Engineer: What is the most distinctive residue at this site?

Analyst: A tyrosine near the end of a target strand, within reach of two binder helices. The target is an MqsA family antitoxin from a type II toxin-antitoxin system of Pseudomonadota, possibly just one domain. Every structure and outcome here is computed, and none is measured.

Engineer: The target sequence is: MKCPVCGAADLVHDTRDVPYAYKGETILIKHVTGEFCSSCSESVLDLAESDRVMKEMREFSKRVGAPRQL

The starting design, a 94-residue minibinder, is: SRELEEAMRILARFFREAERELRMDPEERQYFSLGLFNAALQMLRRGASLEEIRDGMREAFAEAFRMFGRPDPERLAERMLRIFDRYLEELRRR

A model of the two together, with the target as the first chain:
Amino acid sequence: MKCPVCGAADLVHDTRDVPYAYKGETILIKHVTGEFCSSCSESVLDLAESDRVMKEMREFSKRVGAPRQL
Amino acid sequence: SRELEEAMRILARFFREAERELRMDPEERQYFSLGLFNAALQMLRRGASLEEIRDGMREAFAEAFRMFGRPDPERLAERMLRIFDRYLEELRRR
């Protein structure tokens, strides 16, 4: 199908490592499987992957953004 | 299906407009696109209506804005939902 974000290219099923940045820190989210746009780099993740990727991003963001009142 | 693909495009346009209108920085945009957009697509693929997604995403939007330190994240979440409503109107014309 065409990319629902840009409409310019077909989605390509692939597995990739996806970098995620929060407050200047970066983690590499490994082995992300889904449909990727060859033009705009947007993605439509497999159902189980969406939950995992969200969890990893939230957990990383919490670690980086944890209270630093110390 | 054709209805599913249309709904996916409506969701995509909504997220892109919200990212632009709320002036999201690159980190916010990535979280919303990779995380929240895909969460909404997951709901859609499980048979949720766009109306149900709209109502179901409110807390997730507020939490994201809170995580990125936005002032009044609940109000910003409501702004997201009003942007979404514009795209729901588009779908109802069919």

With that design as the reference, what does M67Q do?

Analyst: It leaves the score essentially unchanged. In the binder's third helix, Met67 lies against that tyrosine, the target's Tyr22, and against Ser61, while its backbone hydrogen-bonds to Tyr22. Glutamine, similar in length, preserves all this and adds a hydrogen bond to Ser61, to no evident benefit.

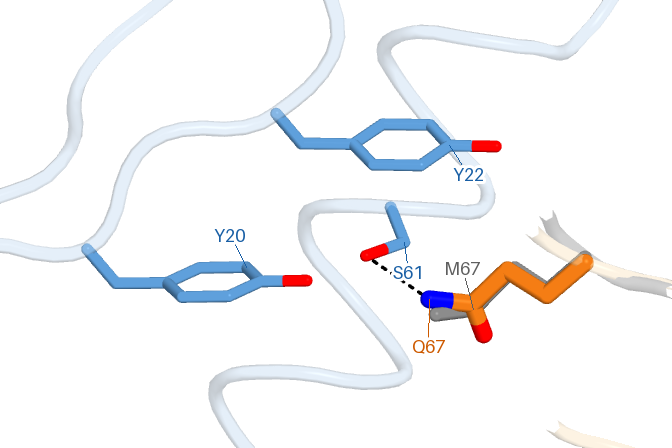
M67Q beside target Tyr20, Tyr22 and Ser61, with the old side chain gray, the new one orange and target residues blue. The close-ups each come from a single predicted structure, whose polar contacts are dashed; some don't hold up in repeat predictions, and the text doesn't count them.

Engineer: What about Y31V+N38V+A39N, in the second helix?

Analyst: That is predicted to destabilize the complex severely, leaving no reliable binding arrangement. In the reference, Tyr31 spans target Tyr20, Met54, Met57 and Arg58, Asn38 hydrogen-bonds to the target backbone at Ser43 and Leu45, and Ala39 grazes target Ser50 and Met54. Valine offers neither a ring nor side-chain hydrogen bonds, though the blame cannot be apportioned.

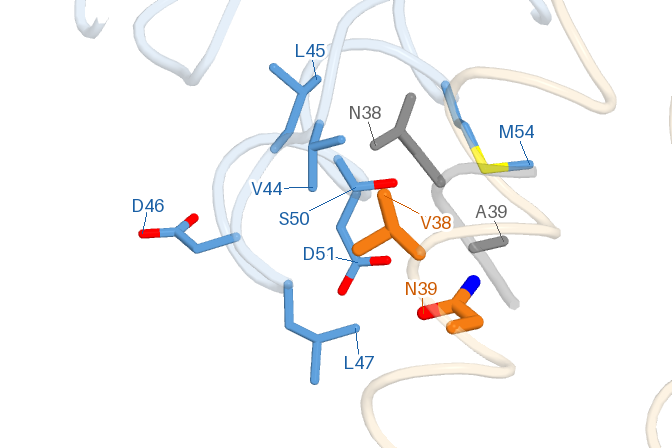
N38V+A39N near target Leu45, Ser50 and Met54.

Engineer: And M8Q, in the first helix?

Analyst: The score is about level. Met8 rests against target Met1, Pro4 and Val44, whereas the more polar glutamine only brushes the first two. That nonpolar contact appears dispensable, or is offset by shifts elsewhere.

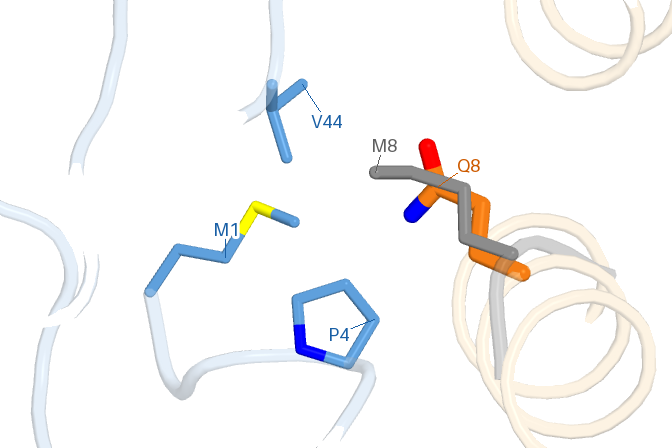
M8Q with target Met1, Pro4 and Val44.

Engineer: How does L41M fare?

Analyst: Neither superior nor inferior by the score. Methionine meets target Val44 from the second helix just as leucine does, one greasy side chain standing in for another.

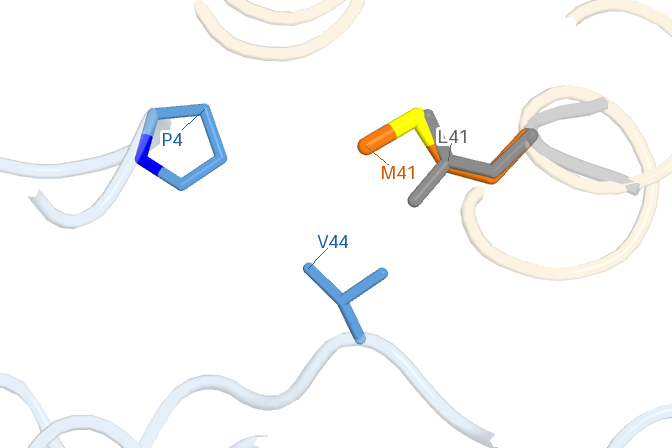
L41M with target Pro4 and Val44.

Engineer: What happens with L36F?

Analyst: It is far inferior by the score. Both side chains contact Met54 in the target's helix, but with phenylalanine the binder's Glu27 loses its hydrogen bonds to the target backbone at Lys23 and Gly24. Other hydrogen bonds form without compensating. The larger ring may shift how the second helix sits.

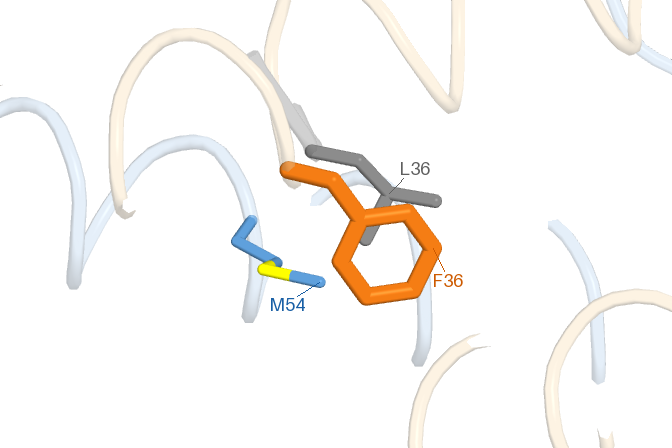
L36F beside target Met54.

Engineer: And Q42N, further along that helix?

Analyst: This replacement is predicted to stabilize the complex, and it becomes the reference. Gln42 touches target Leu47 and hydrogen-bonds to Asp51. Asparagine instead bonds to the target backbone at Leu45 and Leu47, nestling against Asp46 and Leu47. Being one carbon shorter plausibly places its amide where those backbone groups can use it.

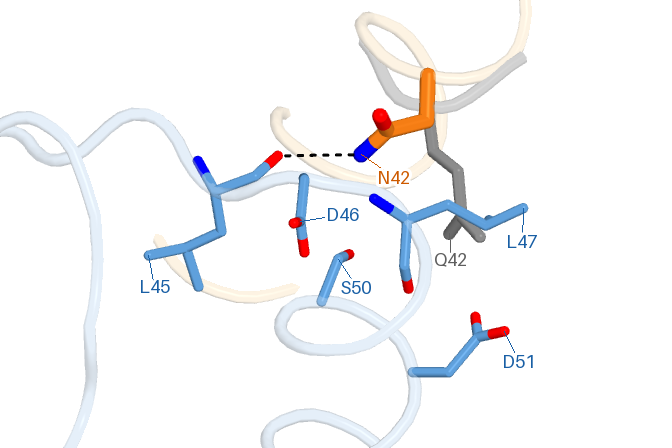
Q42N among target Leu45, Asp46, Leu47 and Asp51.

Engineer: What comes of R16K+L41V+E63H?

Analyst: The combination is superior by the score, so all three are carried forward into a new reference. Lys16 keeps arginine's contact with target Val5, Val41 only skims target Val44, and His63 leans against target Arg58 where glutamate forms a salt bridge. Those contacts do not explain the gain, and no single replacement can claim it.

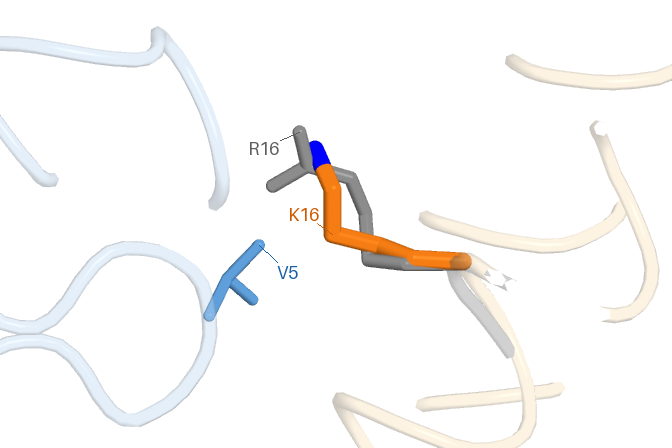
R16K beside target Val5.

Engineer: How about Y31I+S33K+N38F?

Analyst: A large destabilization is predicted, and the binder finds no dependable placement. Isoleucine removes Tyr31's ring and its hydrogen bond to target Arg58, while phenylalanine removes the Asn38 amide that bonds to the target backbone. Ser33 has only a faint contact with target Glu42 to lose. Both rounds that change Tyr31 and Asn38 together thus end alike.

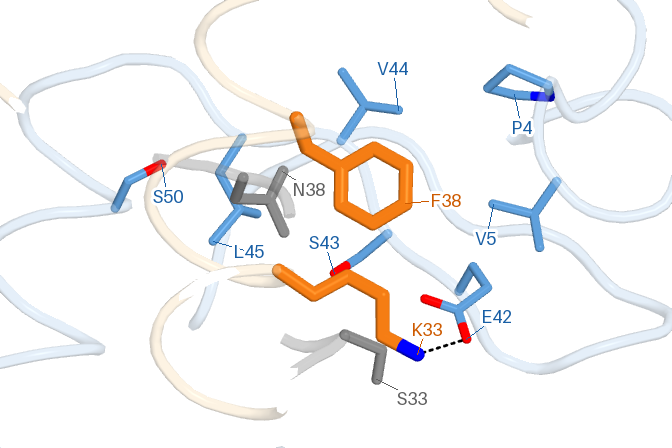
N38F+S33K near target Glu42, Ser43, Val44 and Leu45.

Engineer: What does F37T do?

Analyst: By the score it is much inferior. Phe37 only grazes target Pro4, Ser43 and Val44, and threonine makes no lasting contact. The binder's Arg45 also loses its hydrogen bond to the backbone of target Leu45. Such light contacts hardly account for the drop, so the ring may help support the binder's own structure.

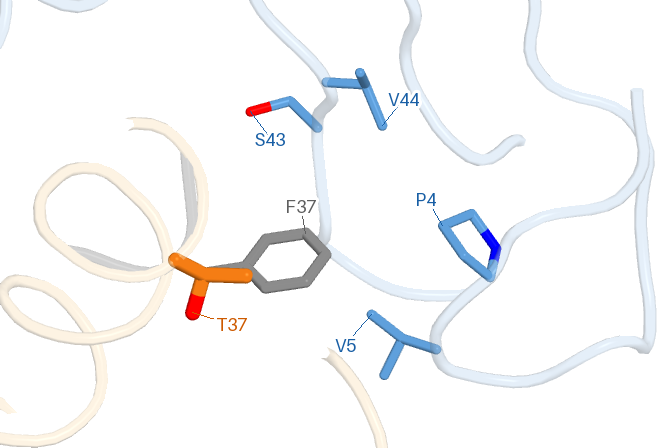
F37T with target Pro4, Val5, Ser43 and Val44.

Engineer: And K16M+Y31I+L36Y?

Analyst: Together they are predicted to destabilize the complex greatly. Met16 still meets target Val5, and Tyr36 still meets target Met54. Ile31 retains target Tyr20 and Met57 but gives up Met54 and Arg58. Either that shorter reach or another ring at position 36 could be responsible.

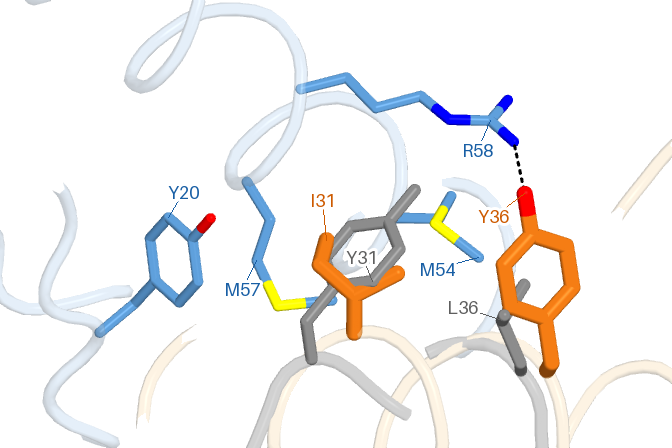
Y31I+L36Y facing target Tyr20, Met54, Met57 and Arg58.

Engineer: What about reversing a charge with E27R?

Analyst: That comes out far inferior by the score. Early in the second helix, Glu27 lies against target Ala21 and Tyr22 and hydrogen-bonds to the backbone of Lys23 and Gly24. Arginine retains just the Tyr22 contact. A carboxylate can accept hydrogen bonds from a loop's backbone NH groups and arginine's side chain cannot, which probably explains the loss.

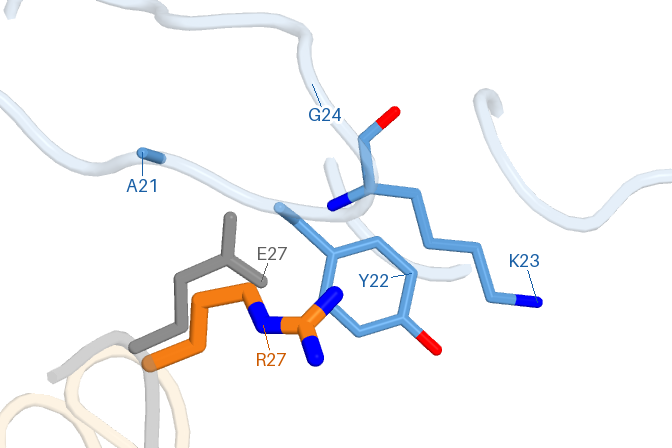
E27R beside target Ala21, Tyr22, Lys23 and Gly24.

Engineer: Where does E5R+L36S+F37Y land?

Analyst: Roughly even with the reference, which stays. Arg5 touches target Met1 as glutamate does, Ser36 scarcely reaches target Met54, and Tyr37 brushes target Pro4 and Ser43. Unless opposing effects cancel, position 36 tolerates a smaller side chain and position 37 accepts another aromatic ring.

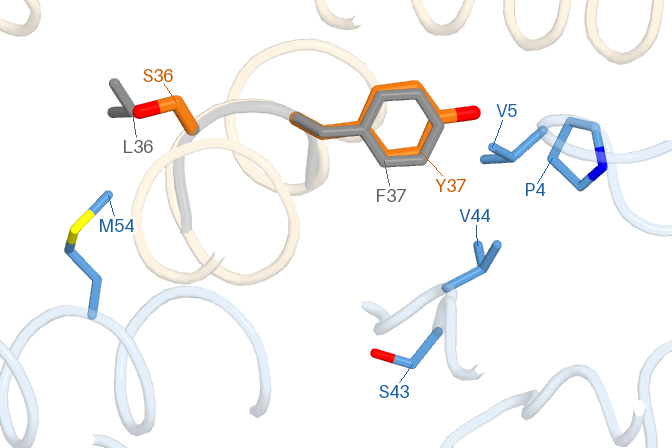
F37Y+L36S with target Pro4, Ser43, Val44 and Met54.

Engineer: And E27K+F37N+M67V?

Analyst: This set is predicted to destabilize the complex heavily. Lys27 touches target Tyr20 and Tyr22 but lacks glutamate's bonds to the loop. Neither Asn37 nor Val67 keeps a persistent target contact, so position 67 lets go of Tyr22 and Ser61. Any of these losses could contribute.

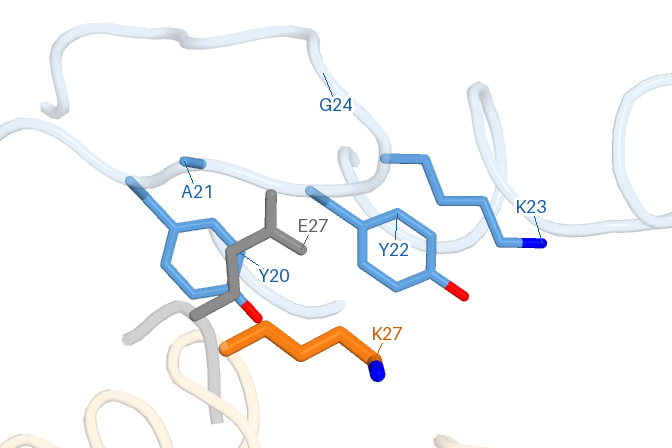
E27K near target Tyr20, Tyr22, Lys23 and Gly24.

Engineer: What follows from R9W+A12W+M67F?

Analyst: A design markedly inferior by the score. Trp9 keeps target Pro4 and adds Gly7, Trp12 keeps target Pro4 and Val5, and Phe67 preserves methionine's contacts. Elsewhere, the binder's Met8 and His63 part from target Pro4 and Arg58, respectively. The large rings may crowd the interface, but the contacts give no clear cause.

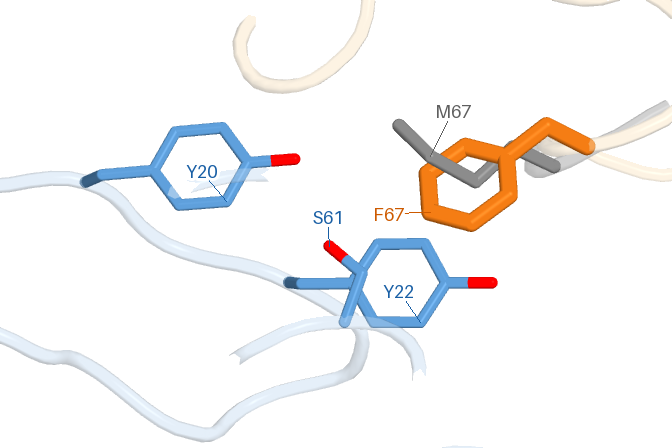
M67F beside target Tyr20, Tyr22 and Ser61.

Engineer: How does M8I+R9M+A39H compare?

Analyst: It is inferior by the score. Branched Ile8 holds target Pro4 but loses Met1 and Val44, Met9 meets Pro4 as arginine does, and His39 reaches target Met54 where alanine just skims Ser50. Since M8Q sheds similar contacts harmlessly, those losses alone are an unconvincing explanation.

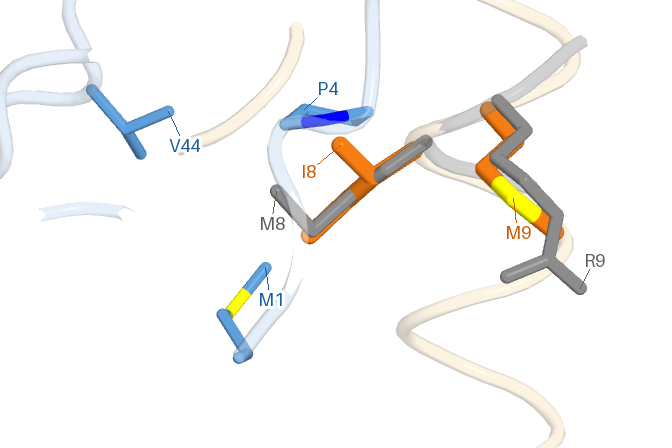
M8I+R9M with target Met1, Pro4 and Val44.

Engineer: And A12G+L36E+M67A?

Analyst: These are predicted to destabilize the complex. Gly12 loosens alanine's contact with target Pro4 and Val5, and Ala67 retains only the backbone bond to target Tyr22. Glu36 trades target Met54 for a salt bridge with Arg58, which the binder's Tyr31 and His63 no longer lie against. The new charge pair apparently cannot repay the lost packing.

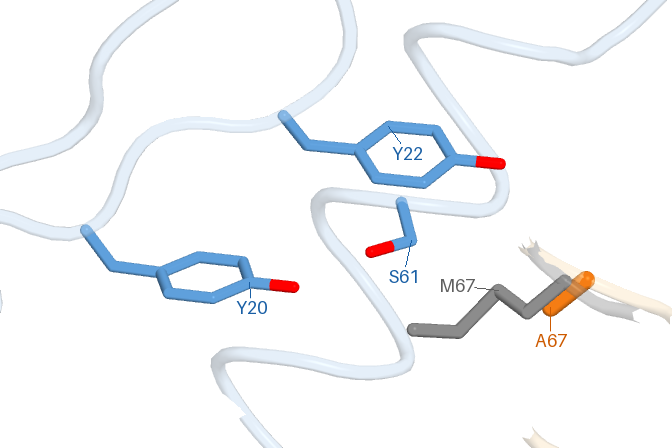
M67A beside target Tyr20, Tyr22 and Ser61.

Engineer: What does E27V do?

Analyst: The prediction is a sharply destabilized complex. Valine touches target Tyr20, Ala21 and Tyr22 but cannot bond to the loop backbone. As with arginine, the binder's Tyr31 slips off target Tyr20 and Met67 stops resting on target Tyr22. An uncharged residue also suffers, which points to the missing hydrogen bonds rather than charge repulsion alone.

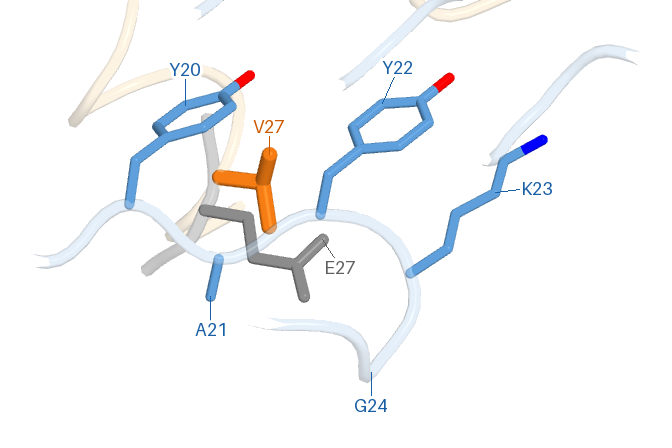
E27V beside target Tyr20, Ala21, Tyr22, Lys23 and Gly24.

Engineer: And H63D, in the third helix?

Analyst: It makes no appreciable difference to the score. Histidine's contact with target Arg58 disappears, and short aspartate forms no lasting replacement despite its complementary charge. That contact seems to contribute little.

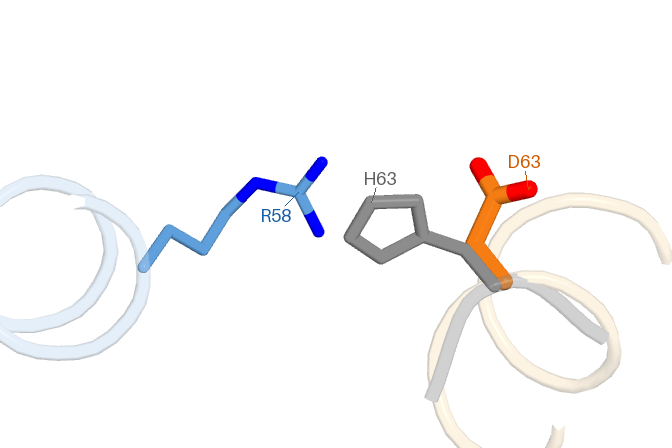
H63D near target Arg58.

Engineer: What about E27Y+Y31Q+L34F?

Analyst: It proves far inferior by the score. Tyr27 touches target Tyr20 and Tyr22 without bonding to the loop, and Gln31 only grazes the patch that tyrosine covers. Phe34 keeps leucine's contacts with target Val53 and Met57, adding Val18, Leu45 and a backbone bond to Ser50. Any benefit from that appears outweighed.

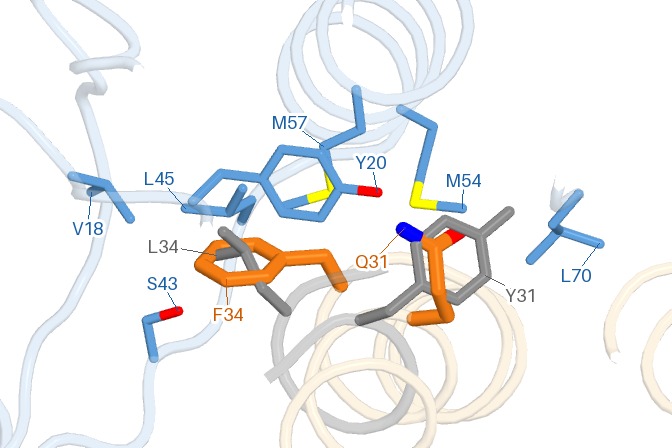
L34F+Y31Q near target Val18, Tyr20, Leu45, Met54 and Met57.

Engineer: Which design is best overall?

Analyst: The one carrying R16K+L41V+Q42N+E63H. It is far superior to the start by the score, and its interface is predicted with confidence. Its sequence is: SRELEEAMRILARFFKEAERELRMDPEERQYFSLGLFNAAVNMLRRGASLEEIRDGMREAFAHAFRMFGRPDPERLAERMLRIFDRYLEELRRR

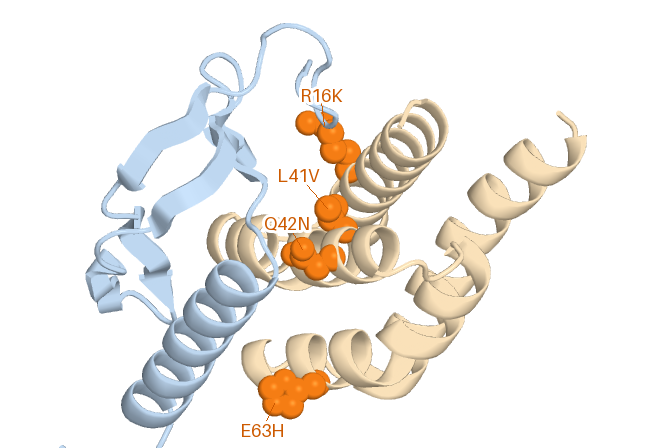
The final complex, with the target pale blue, the binder pale orange and side chains that differ from the start as orange spheres.

Engineer: So what does this target want from a binder?

Analyst: The predictions favor a second helix that hydrogen-bonds to the target's backbone at both ends of the site. Glu27 serves the loop at target Lys23 and Gly24, while the short amides of Asn38 and Asn42 serve target Ser43, Leu45 and Leu47. Between them, Tyr31 covers target Tyr20, Met54, Met57 and Arg58, with Leu34 against Val53 and Met57. The evidence is most direct for Glu27 and Asn42, since Tyr31 and Asn38 change only in combinations.

They also favor an aromatic ring at binder position 37 and a long, unbranched side chain at 67, beside target Tyr22. Binder positions 5, 8, 41 and 63 look more forgiving. The models argue against rings at 36, against removing the carboxylate at 27 and, less certainly, against tryptophans at 9 and 12. Extra bulk or a new salt bridge is not in itself a reason to expect tighter binding.